# Notebook: a nanobody against a Bacteroidota carbohydrate-binding protein

## The site and the starting design

The target was a carbohydrate-binding protein from Bacteroidota, possibly one domain of it. Its site posed a mixed chemical problem. Trp24 and Tyr96 offered broad aromatic surface, while Ser58, Gly59, Ser60 and Gln62 formed a polar stretch with exposed backbone. Asp20 and Asp23 added negative charge, and Asn28 and Asn92 asked for hydrogen-bonding partners. A binder had to cover the aromatics without leaving the polar groups unsatisfied.

No binding was measured for this document: every structure and every effect described here is a computed prediction.

Target sequence: MSGVQTENCSEGGLNVGWIDAGDWMAYNSINFPASGTYRIEYRVASISGATLSSDLNSGSIQLGQVTIPATGGWQNWTTVSQTVTINAGTYNFGIYAVTGGWNINWFKIYQ

The binder was a nanobody, numbered sequentially along its chain rather than by an antibody scheme.

Starting design: EVQLVESGGGLVQPGGSLRLSCAASGYAISLLSTGWYRQAPGKGREFVAAIFISGSTLYADSVKGRFTISRDNSKNTVYLQMNSLRAEDTAVYYCAAGSYGEGYRSYWGQGTQVTVSS

Predicted structure:
Amino acid sequence: MSGVQTENCSEGGLNVGWIDAGDWMAYNSINFPASGTYRIEYRVASISGATLSSDLNSGSIQLGQVTIPATGGWQNWTTVSQTVTINAGTYNFGIYAVTGGWNINWFKIYQ
Amino acid sequence: EVQLVESGGGLVQPGGSLRLSCAASGYAISLLSTGWYRQAPGKGREFVAAIFISGSTLYADSVKGRFTISRDNSKNTVYLQMNSLRAEDTAVYYCAAGSYGEGYRSYWGQGTQVTVSS
């Protein structure tokens, strides 16, 4: 295990409901202690499915899109994830609602 | 309060081009991430393109290579250049903008109609 910080951004407990298309959530000063591969998990729910896109520093580094499956209910939580390569540093982490119609409970970043 | 007004829609033949404008007031567009969305009759709202505060862009696969989003901070306006238009591009086009940091909610315009038909 290369990093001593496995609990980035306090798991980013967003607890945000009724996310609409175009909403953009930001978390400042997220430290990635080592360059390498990270897994980002999102605990989400969506009746009809949705798409998010994550980024660093207000879009300067795009981390990619993640599909949220139709879970059939606003509190039918599932975990979706992406694997990304990030250079060590401190960044602002953004979650952009490419489409709306979902809730997020938390996100967590693992190395 | 942020207000967004779309313009530039119209009737165009397949293969044609249109440029949509999203003029903002009440907030500097340079401090917003701005996106274009479209809705065809009887369908849900679909993502088209976004330009982030940094200037980085994101496109739906269905429009990549045909549409270009851009921003002119001096005119407080975001544009969508639509080339090689197809019948499936027919929709009401909306712009939406969101600020970074304080509040995450997006602001929406009223929409402009684009109709692609022979």

In the starting model, the second binding loop (CDR2) lay along the polar stretch and reached Tyr96. The third (CDR3) placed Tyr100 against Trp24 and between the two asparagines, and paired Arg105 with Asp20. Framework residue Tyr37 hydrogen-bonded to Tyr96 and to nearby target backbone.

## Phenylalanine 52 to valine

This CDR2 change is predicted to bind far worse, so the starting design remained the working design. Phe52 had rested against the target's Gly59 and Tyr96. The valine variant gave no reliable placement, so its own contacts cannot be described. Valine is smaller and has no aromatic ring, which probably left Tyr96 poorly covered.

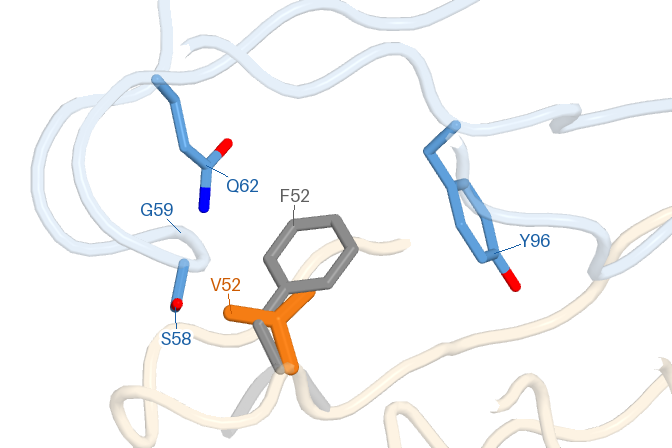
Phenylalanine 52 to valine, laid onto the earlier design's pose, with the old side chain gray, the new one orange and target residues Ser58, Gly59, Gln62 and Tyr96 blue. The close-ups each come from a single predicted structure, whose polar contacts are dashed; the discussion ignores those that don't recur across predictions.

## Phenylalanine 52 to tyrosine, leucine 58 to phenylalanine, arginine 105 to lysine

Together, these two CDR2 changes and one CDR3 change are expected to hurt badly; none was kept. Before them, Phe52 covered Gly59 and Tyr96, Leu58 only grazed the target, and Arg105 formed a salt bridge with Asp20. Tyrosine kept the ring and lysine kept the positive charge, yet the complex could not be modelled with confidence. The round does not show which change was responsible.

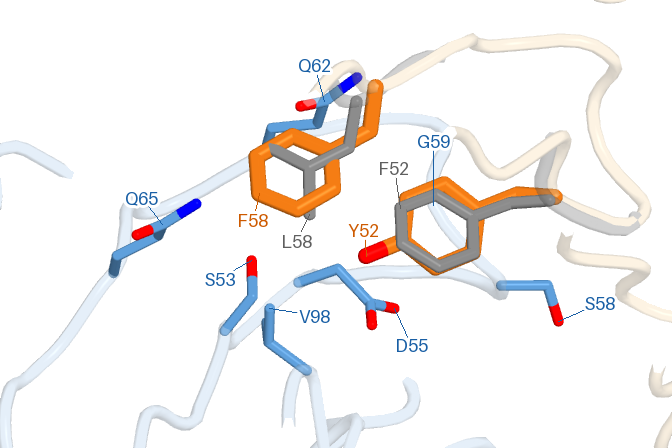
Phenylalanine 52 to tyrosine and leucine 58 to phenylalanine, shown with target residues Ser53, Asp55, Ser58, Gly59, Gln62, Gln65 and Val98.

## Isoleucine 53 to aspartate

At this CDR2 position, the change is predicted to be harmful, and the working design stayed as it was. Ile53 had sat against the target's Trp24 and Ser58. Aspartate replaced that greasy side chain with a negative charge, probably a poor match for tryptophan's largely nonpolar surface. Its pose was too uncertain to reveal any replacement contacts.

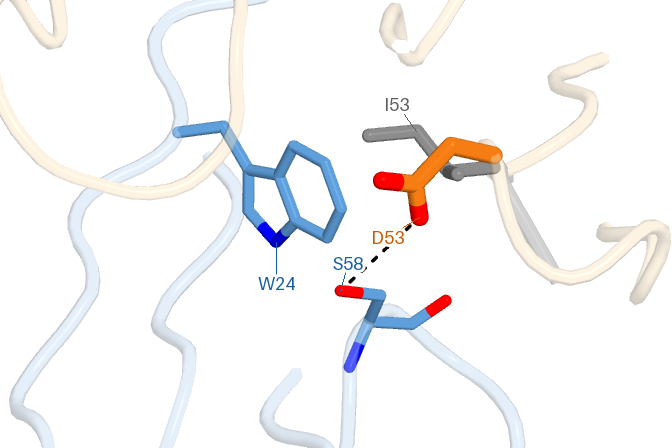
Isoleucine 53 to aspartate, shown with target residues Trp24 and Ser58.

## Serine 54 to glycine

This change in CDR2 is predicted to bind better, and it was carried forward. Ser54 had touched Gly59 and Ser60, and its side chain had hydrogen-bonded to the backbone of Ser58, Gly59 and Ser60. Glycine gave all that up, keeping only the backbone-to-backbone bond with Ser58. Nearby, the binder's Ser56 gained a backbone bond with Gly59 and contact with Gln62, including a hydrogen bond, while Thr57 lost its own bond to Gln62. Perhaps the smaller residue let the loop settle more favorably, though the contact list alone does not prove it.

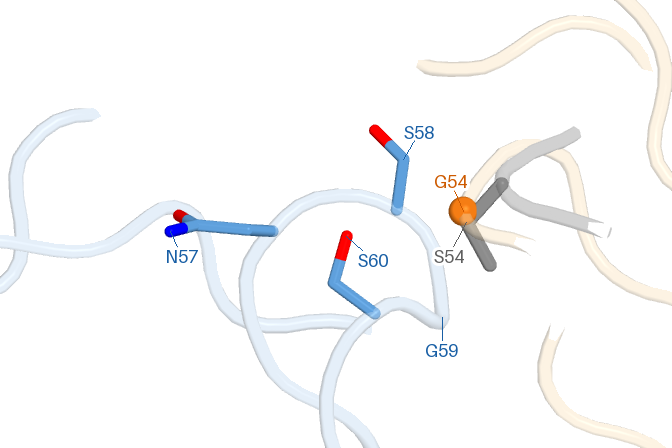
Serine 54 to glycine, shown with target residues Asn57, Ser58, Gly59 and Ser60.

## Tyrosine 104 to phenylalanine

Removing this CDR3 hydroxyl is predicted to be harmless but no improvement, so tyrosine stayed. Both side chains lay against the target's Val16, Asp23 and Met25. The modelled backbone bond with Trp24 disappeared, without a noticeable predicted cost. The shared aromatic ring probably supplied most of what mattered here.

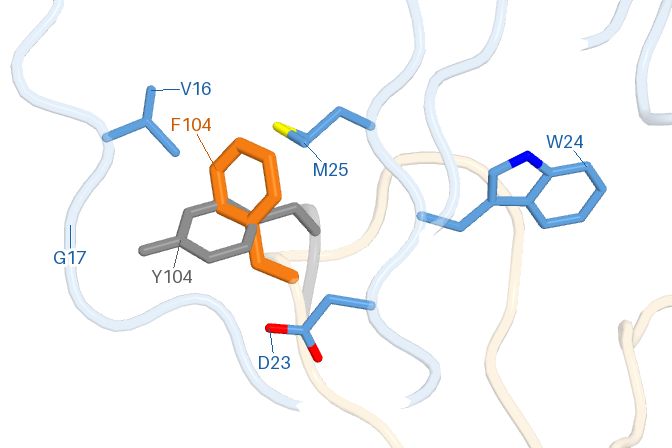
Tyrosine 104 to phenylalanine, shown with target residues Val16, Gly17, Asp23, Trp24 and Met25.

## Glycine 98 to serine

Early in CDR3, this change is predicted to be helpful, and serine joined the working design. Gly98 had made only marginal contact with Trp24. The new serine side chain hydrogen-bonded to the backbone of the target's Gly22. A small polar group suits exposed backbone, which may explain the expected gain.

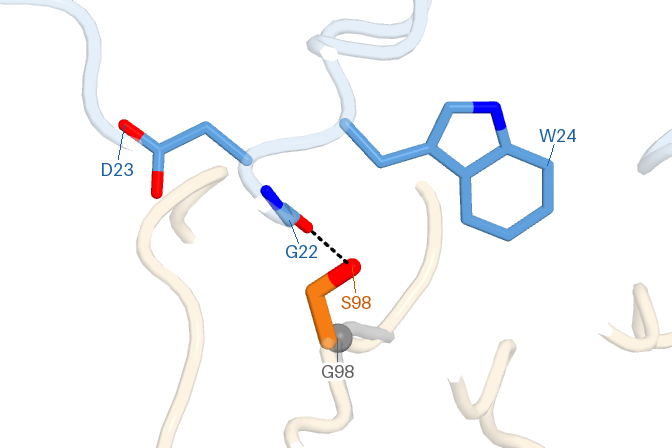
Glycine 98 to serine, shown with target residues Gly22, Asp23 and Trp24.

## Tyrosine 104 to histidine

Histidine at this CDR3 position is predicted to bind about as well as tyrosine; the working design was left alone. Contact with Asp23 and Met25 survived, as did the backbone bond with Trp24, but contact with Val16 was lost. Histidine is also aromatic, which probably helped it stand in for tyrosine.

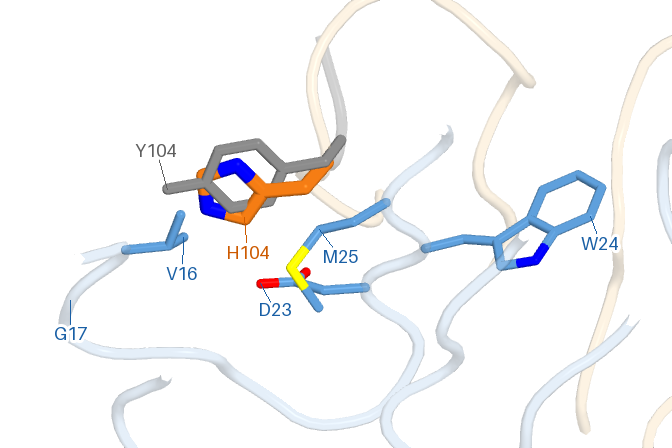
Tyrosine 104 to histidine, shown with target residues Val16, Gly17, Asp23, Trp24 and Met25.

## Leucine 31 to aspartate, serine 33 to leucine, tyrosine 104 to phenylalanine

As a set, these two changes in the first binding loop (CDR1) and one in CDR3 are expected to help, and all three were carried forward. Residue 31 had no steady target contact before or after. Ser33 had touched Trp24; leucine touched both Trp24 and Tyr96, a plausible benefit of a larger greasy side chain. Phe104 kept tyrosine's contacts, including the backbone bond with Trp24.

Elsewhere, Tyr37, Phe47 and Phe52 gained contacts with Gly22, Tyr96 and Ser58 respectively. Against that, Ser98 lost its hydrogen bond to Gly22, and Arg105 lost its salt bridge with Asp20. The credit cannot be divided, although the change at 104 had looked neutral on its own in an earlier background.

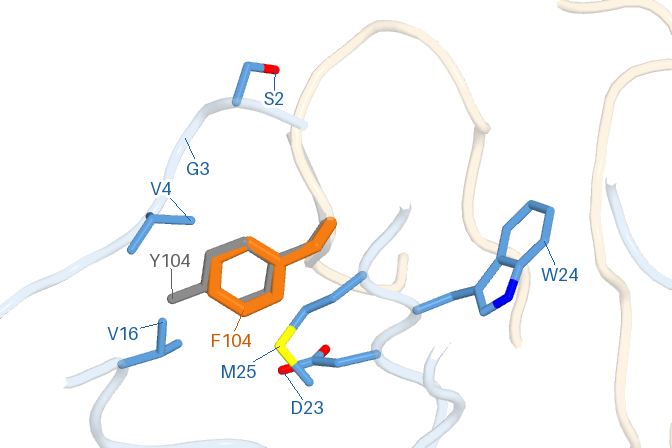
Tyrosine 104 to phenylalanine, shown with target residues Ser2, Gly3, Val4, Val16, Asp23, Trp24 and Met25.

## Alanine 28 to serine

This CDR1 change is predicted to make no real difference, and alanine was retained. Neither side chain had a steady contact with the target. The swap added a small polar group away from the interface, in keeping with the flat result.

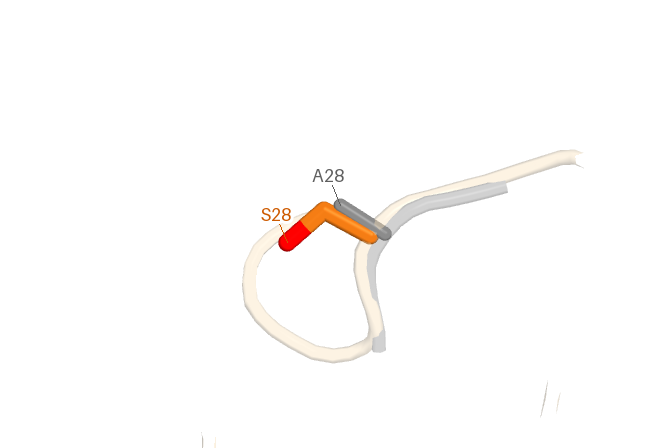
Alanine 28 to serine, with no target residue close enough to be drawn.

## Glycine 55 to asparagine

Asparagine here, in CDR2, is expected neither to help nor to hurt appreciably; glycine stayed. Both residues only brushed the target's Gly59. Asparagine brought a polar side chain but no firm new contact, so there was little to shift the prediction.

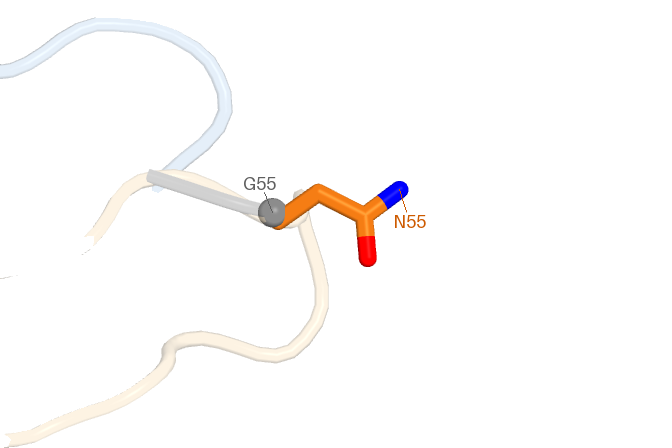
Glycine 55 to asparagine, with no target residue close enough to be drawn.

## Serine 56 to valine

This CDR2 change is predicted to be harmful, so serine was kept. Ser56 had hydrogen-bonded to Gln62 and to Gly59's backbone while also touching Gln62. Valine kept only the touch. Backbone bonds from Ile53 and Gly54 to Ser58 vanished too, as did Phe52's contact with Ser58. Valine's side chain cannot hydrogen-bond, a likely handicap beside these polar partners.

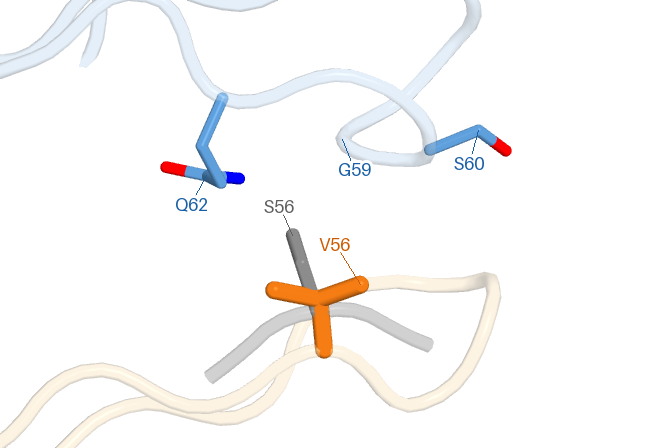
Serine 56 to valine, shown with target residues Gly59, Ser60 and Gln62.

## Glycine 54 to asparagine

Returning a side chain to this CDR2 position is predicted to bind far worse, and glycine remained. Asn54 did gain contacts with Gly59 and Ser60 and a hydrogen bond to Gly59's backbone. In exchange, residues 53 and 54 lost their backbone bonds with Ser58, Ser56 lost its backbone bond with Gly59, and Phe52 lost Tyr96. The added bulk probably disturbed the loop more than the new contacts repaid.

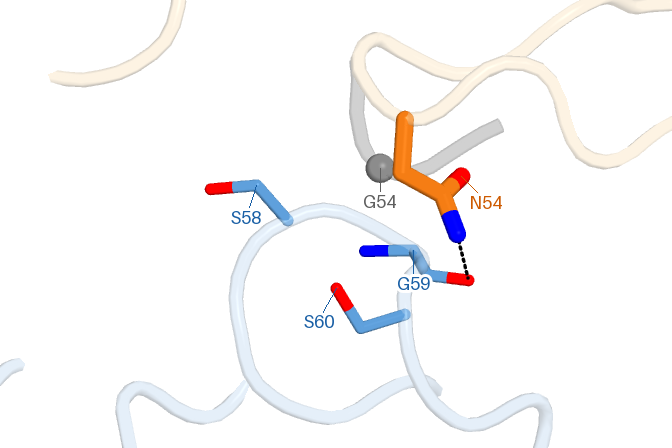
Glycine 54 to asparagine, shown with target residues Ser58, Gly59 and Ser60.

## Serine 56 to arginine, tyrosine 100 to aspartate, glycine 103 to arginine

This combination of one CDR2 and two CDR3 changes is expected to hurt severely, and none was adopted. Arg56 touched Gly59, Ser60 and Gln62 and hydrogen-bonded to Ser60's backbone, but serine's bonds to Gly59 and Gln62 were gone. Asp100 kept contact with Trp24 while losing tyrosine's contacts with Ala26, Ser58 and Asn92 and its hydrogen bonds to Asn28 and Asn92. Arg103 came only marginally near Met25. The smaller, charged aspartate could not replace tyrosine's aromatic reach, but the blame cannot be assigned to it alone.

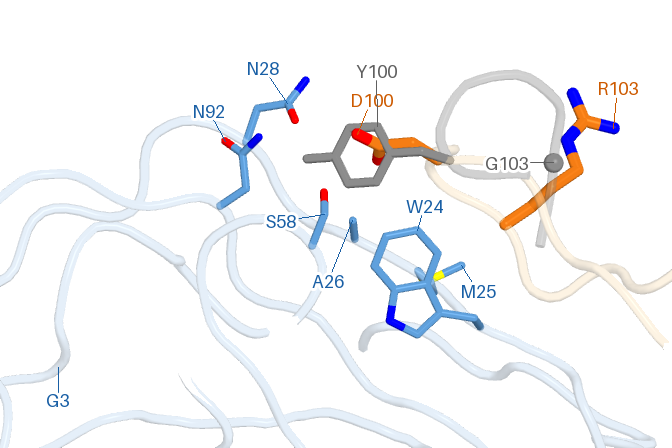
Tyrosine 100 to aspartate and glycine 103 to arginine, shown with target residues Gly3, Trp24, Met25, Ala26, Asn28, Ser58 and Asn92.

## Leucine 33 to methionine, phenylalanine 52 to glutamate, serine 56 to glycine

With one change in CDR1 and two in CDR2, this variant is predicted to bind far worse; the working design did not move. Leu33 had covered Trp24 and Tyr96, Phe52 had reached both aromatics and the polar stretch, and Ser56 had bonded to Gly59 and Gln62. No dependable pose emerged for the variant. Glutamate put a negative charge where an aromatic ring had been, a plausible problem, but the three effects remain entangled.

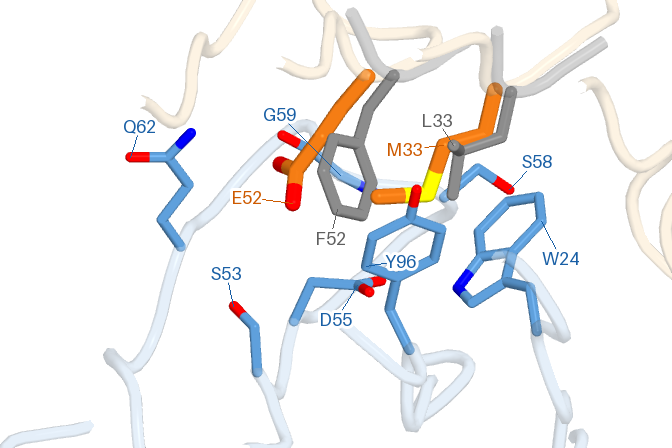
Leucine 33 to methionine and phenylalanine 52 to glutamate, shown with target residues Trp24, Ser53, Asp55, Ser58, Gly59, Gln62 and Tyr96.

## Glycine 54 to threonine, leucine 58 to threonine, glycine 101 to histidine

Taken together, these two CDR2 changes and one CDR3 change are predicted to be strongly harmful, and all were dropped. Thr54 kept the backbone bond with Ser58 and added side-chain bonds to the backbone of Ser58 and Ser60. Thr58, however, lost leucine's firm contact with Gln62 and Tyr96, while Phe52 lost Trp24 and Tyr96. His101, like the glycine before it, had no steady target contact. Weaker greasy cover over the aromatics may have contributed, though no single change can be blamed.

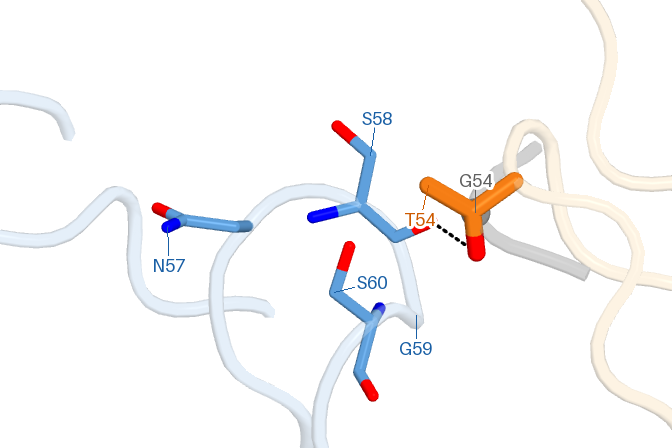
Glycine 54 to threonine, shown with target residues Asn57, Ser58, Gly59 and Ser60.

## Glycine 54 to isoleucine

Isoleucine at this CDR2 position is expected to hurt greatly, so glycine stayed once more. It touched Gly59 and Ser60, but the backbone bonds from residues 53 and 54 to Ser58 were lost, along with Ser56's backbone bond to Gly59 and contact with Gln62. A bulky, greasy side chain was probably a poor fit for this polar, backbone-rich stretch.

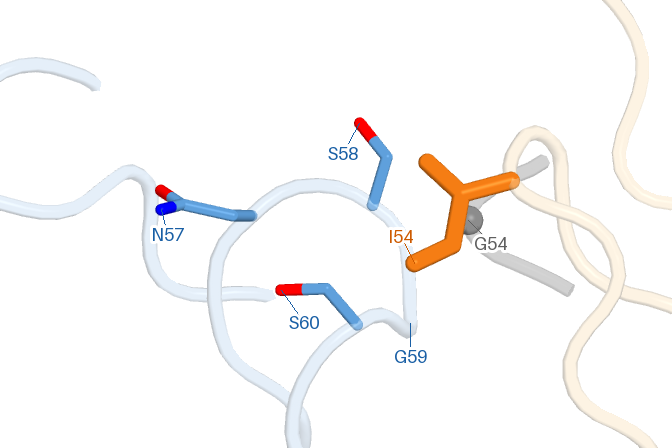
Glycine 54 to isoleucine, shown with target residues Asn57, Ser58, Gly59 and Ser60.

## Serine 98 to leucine

This CDR3 change is predicted to bind far worse, and serine was retained. In the working design, Ser98 had only light contact with Gly22 and Trp24. Leucine is larger and nonpolar, and probably did not fit where a small residue had. No trustworthy pose was available to show how.

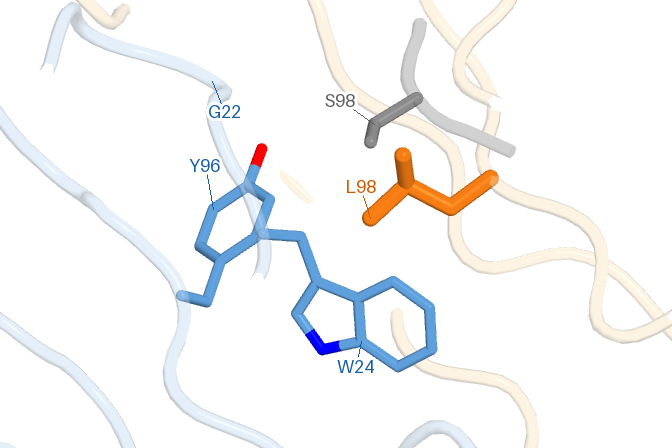
Serine 98 to leucine, shown with target residues Gly22, Trp24 and Tyr96.

## The design at the close

The best design overall carried aspartate 31, leucine 33, glycine 54, serine 98 and phenylalanine 104. It is predicted to bind far better than the starting design, with a confidently modelled interface. In that model, Arg105 formed a salt bridge with the target's Asp23.

Final design: EVQLVESGGGLVQPGGSLRLSCAASGYAISDLLTGWYRQAPGKGREFVAAIFIGGSTLYADSVKGRFTISRDNSKNTVYLQMNSLRAEDTAVYYCAASSYGEGFRSYWGQGTQVTVSS

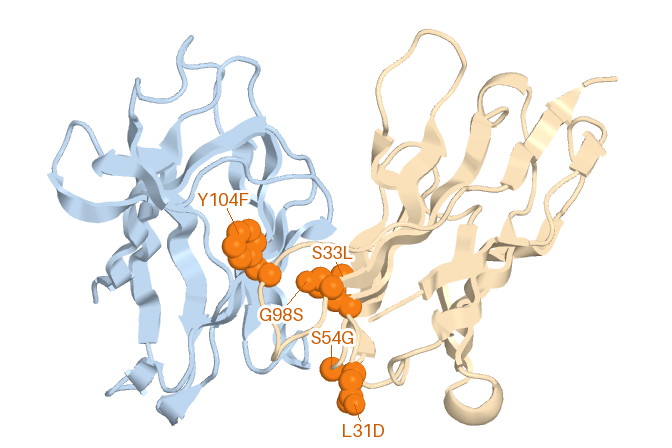
The whole final complex, with the target pale blue, the binder pale orange and the side chains that differ from the start shown as orange spheres.

## What this target wants from a binder

The predictions favor a greasy and aromatic core over Trp24 and Tyr96. Phenylalanine 52 is its clearest anchor: valine alone was predicted to be far worse, while tyrosine and glutamate failed only in company. Isoleucine 53 should stay nonpolar rather than become aspartate. Leucine at 33 and 58 fits the same pattern, but those positions were tested only within combinations.

Along Ser58, Gly59 and Gln62, the predictions favor glycine at 54. Serine was less favorable, asparagine and isoleucine were much worse, and threonine fared badly in a mixed variant. New side-chain contacts there did not ensure a better prediction. Position 56 favors a small side chain that can hydrogen-bond; valine was worse, and arginine and glycine appeared only in poor combinations.

In CDR3, position 98 favors small, polar serine over glycine, and strongly over leucine. Position 104 calls for an aromatic ring but tolerates tyrosine, phenylalanine or histidine. Tyrosine 100 is worth keeping for its contacts with Trp24 and the asparagines, though its replacement was never tested alone. Arginine 105 offers a positive charge to the nearby aspartates, but its value was not isolated either. Above all, the predictions advise against trading aromatic cover for charge, or crowding the loop where it runs along the target's backbone.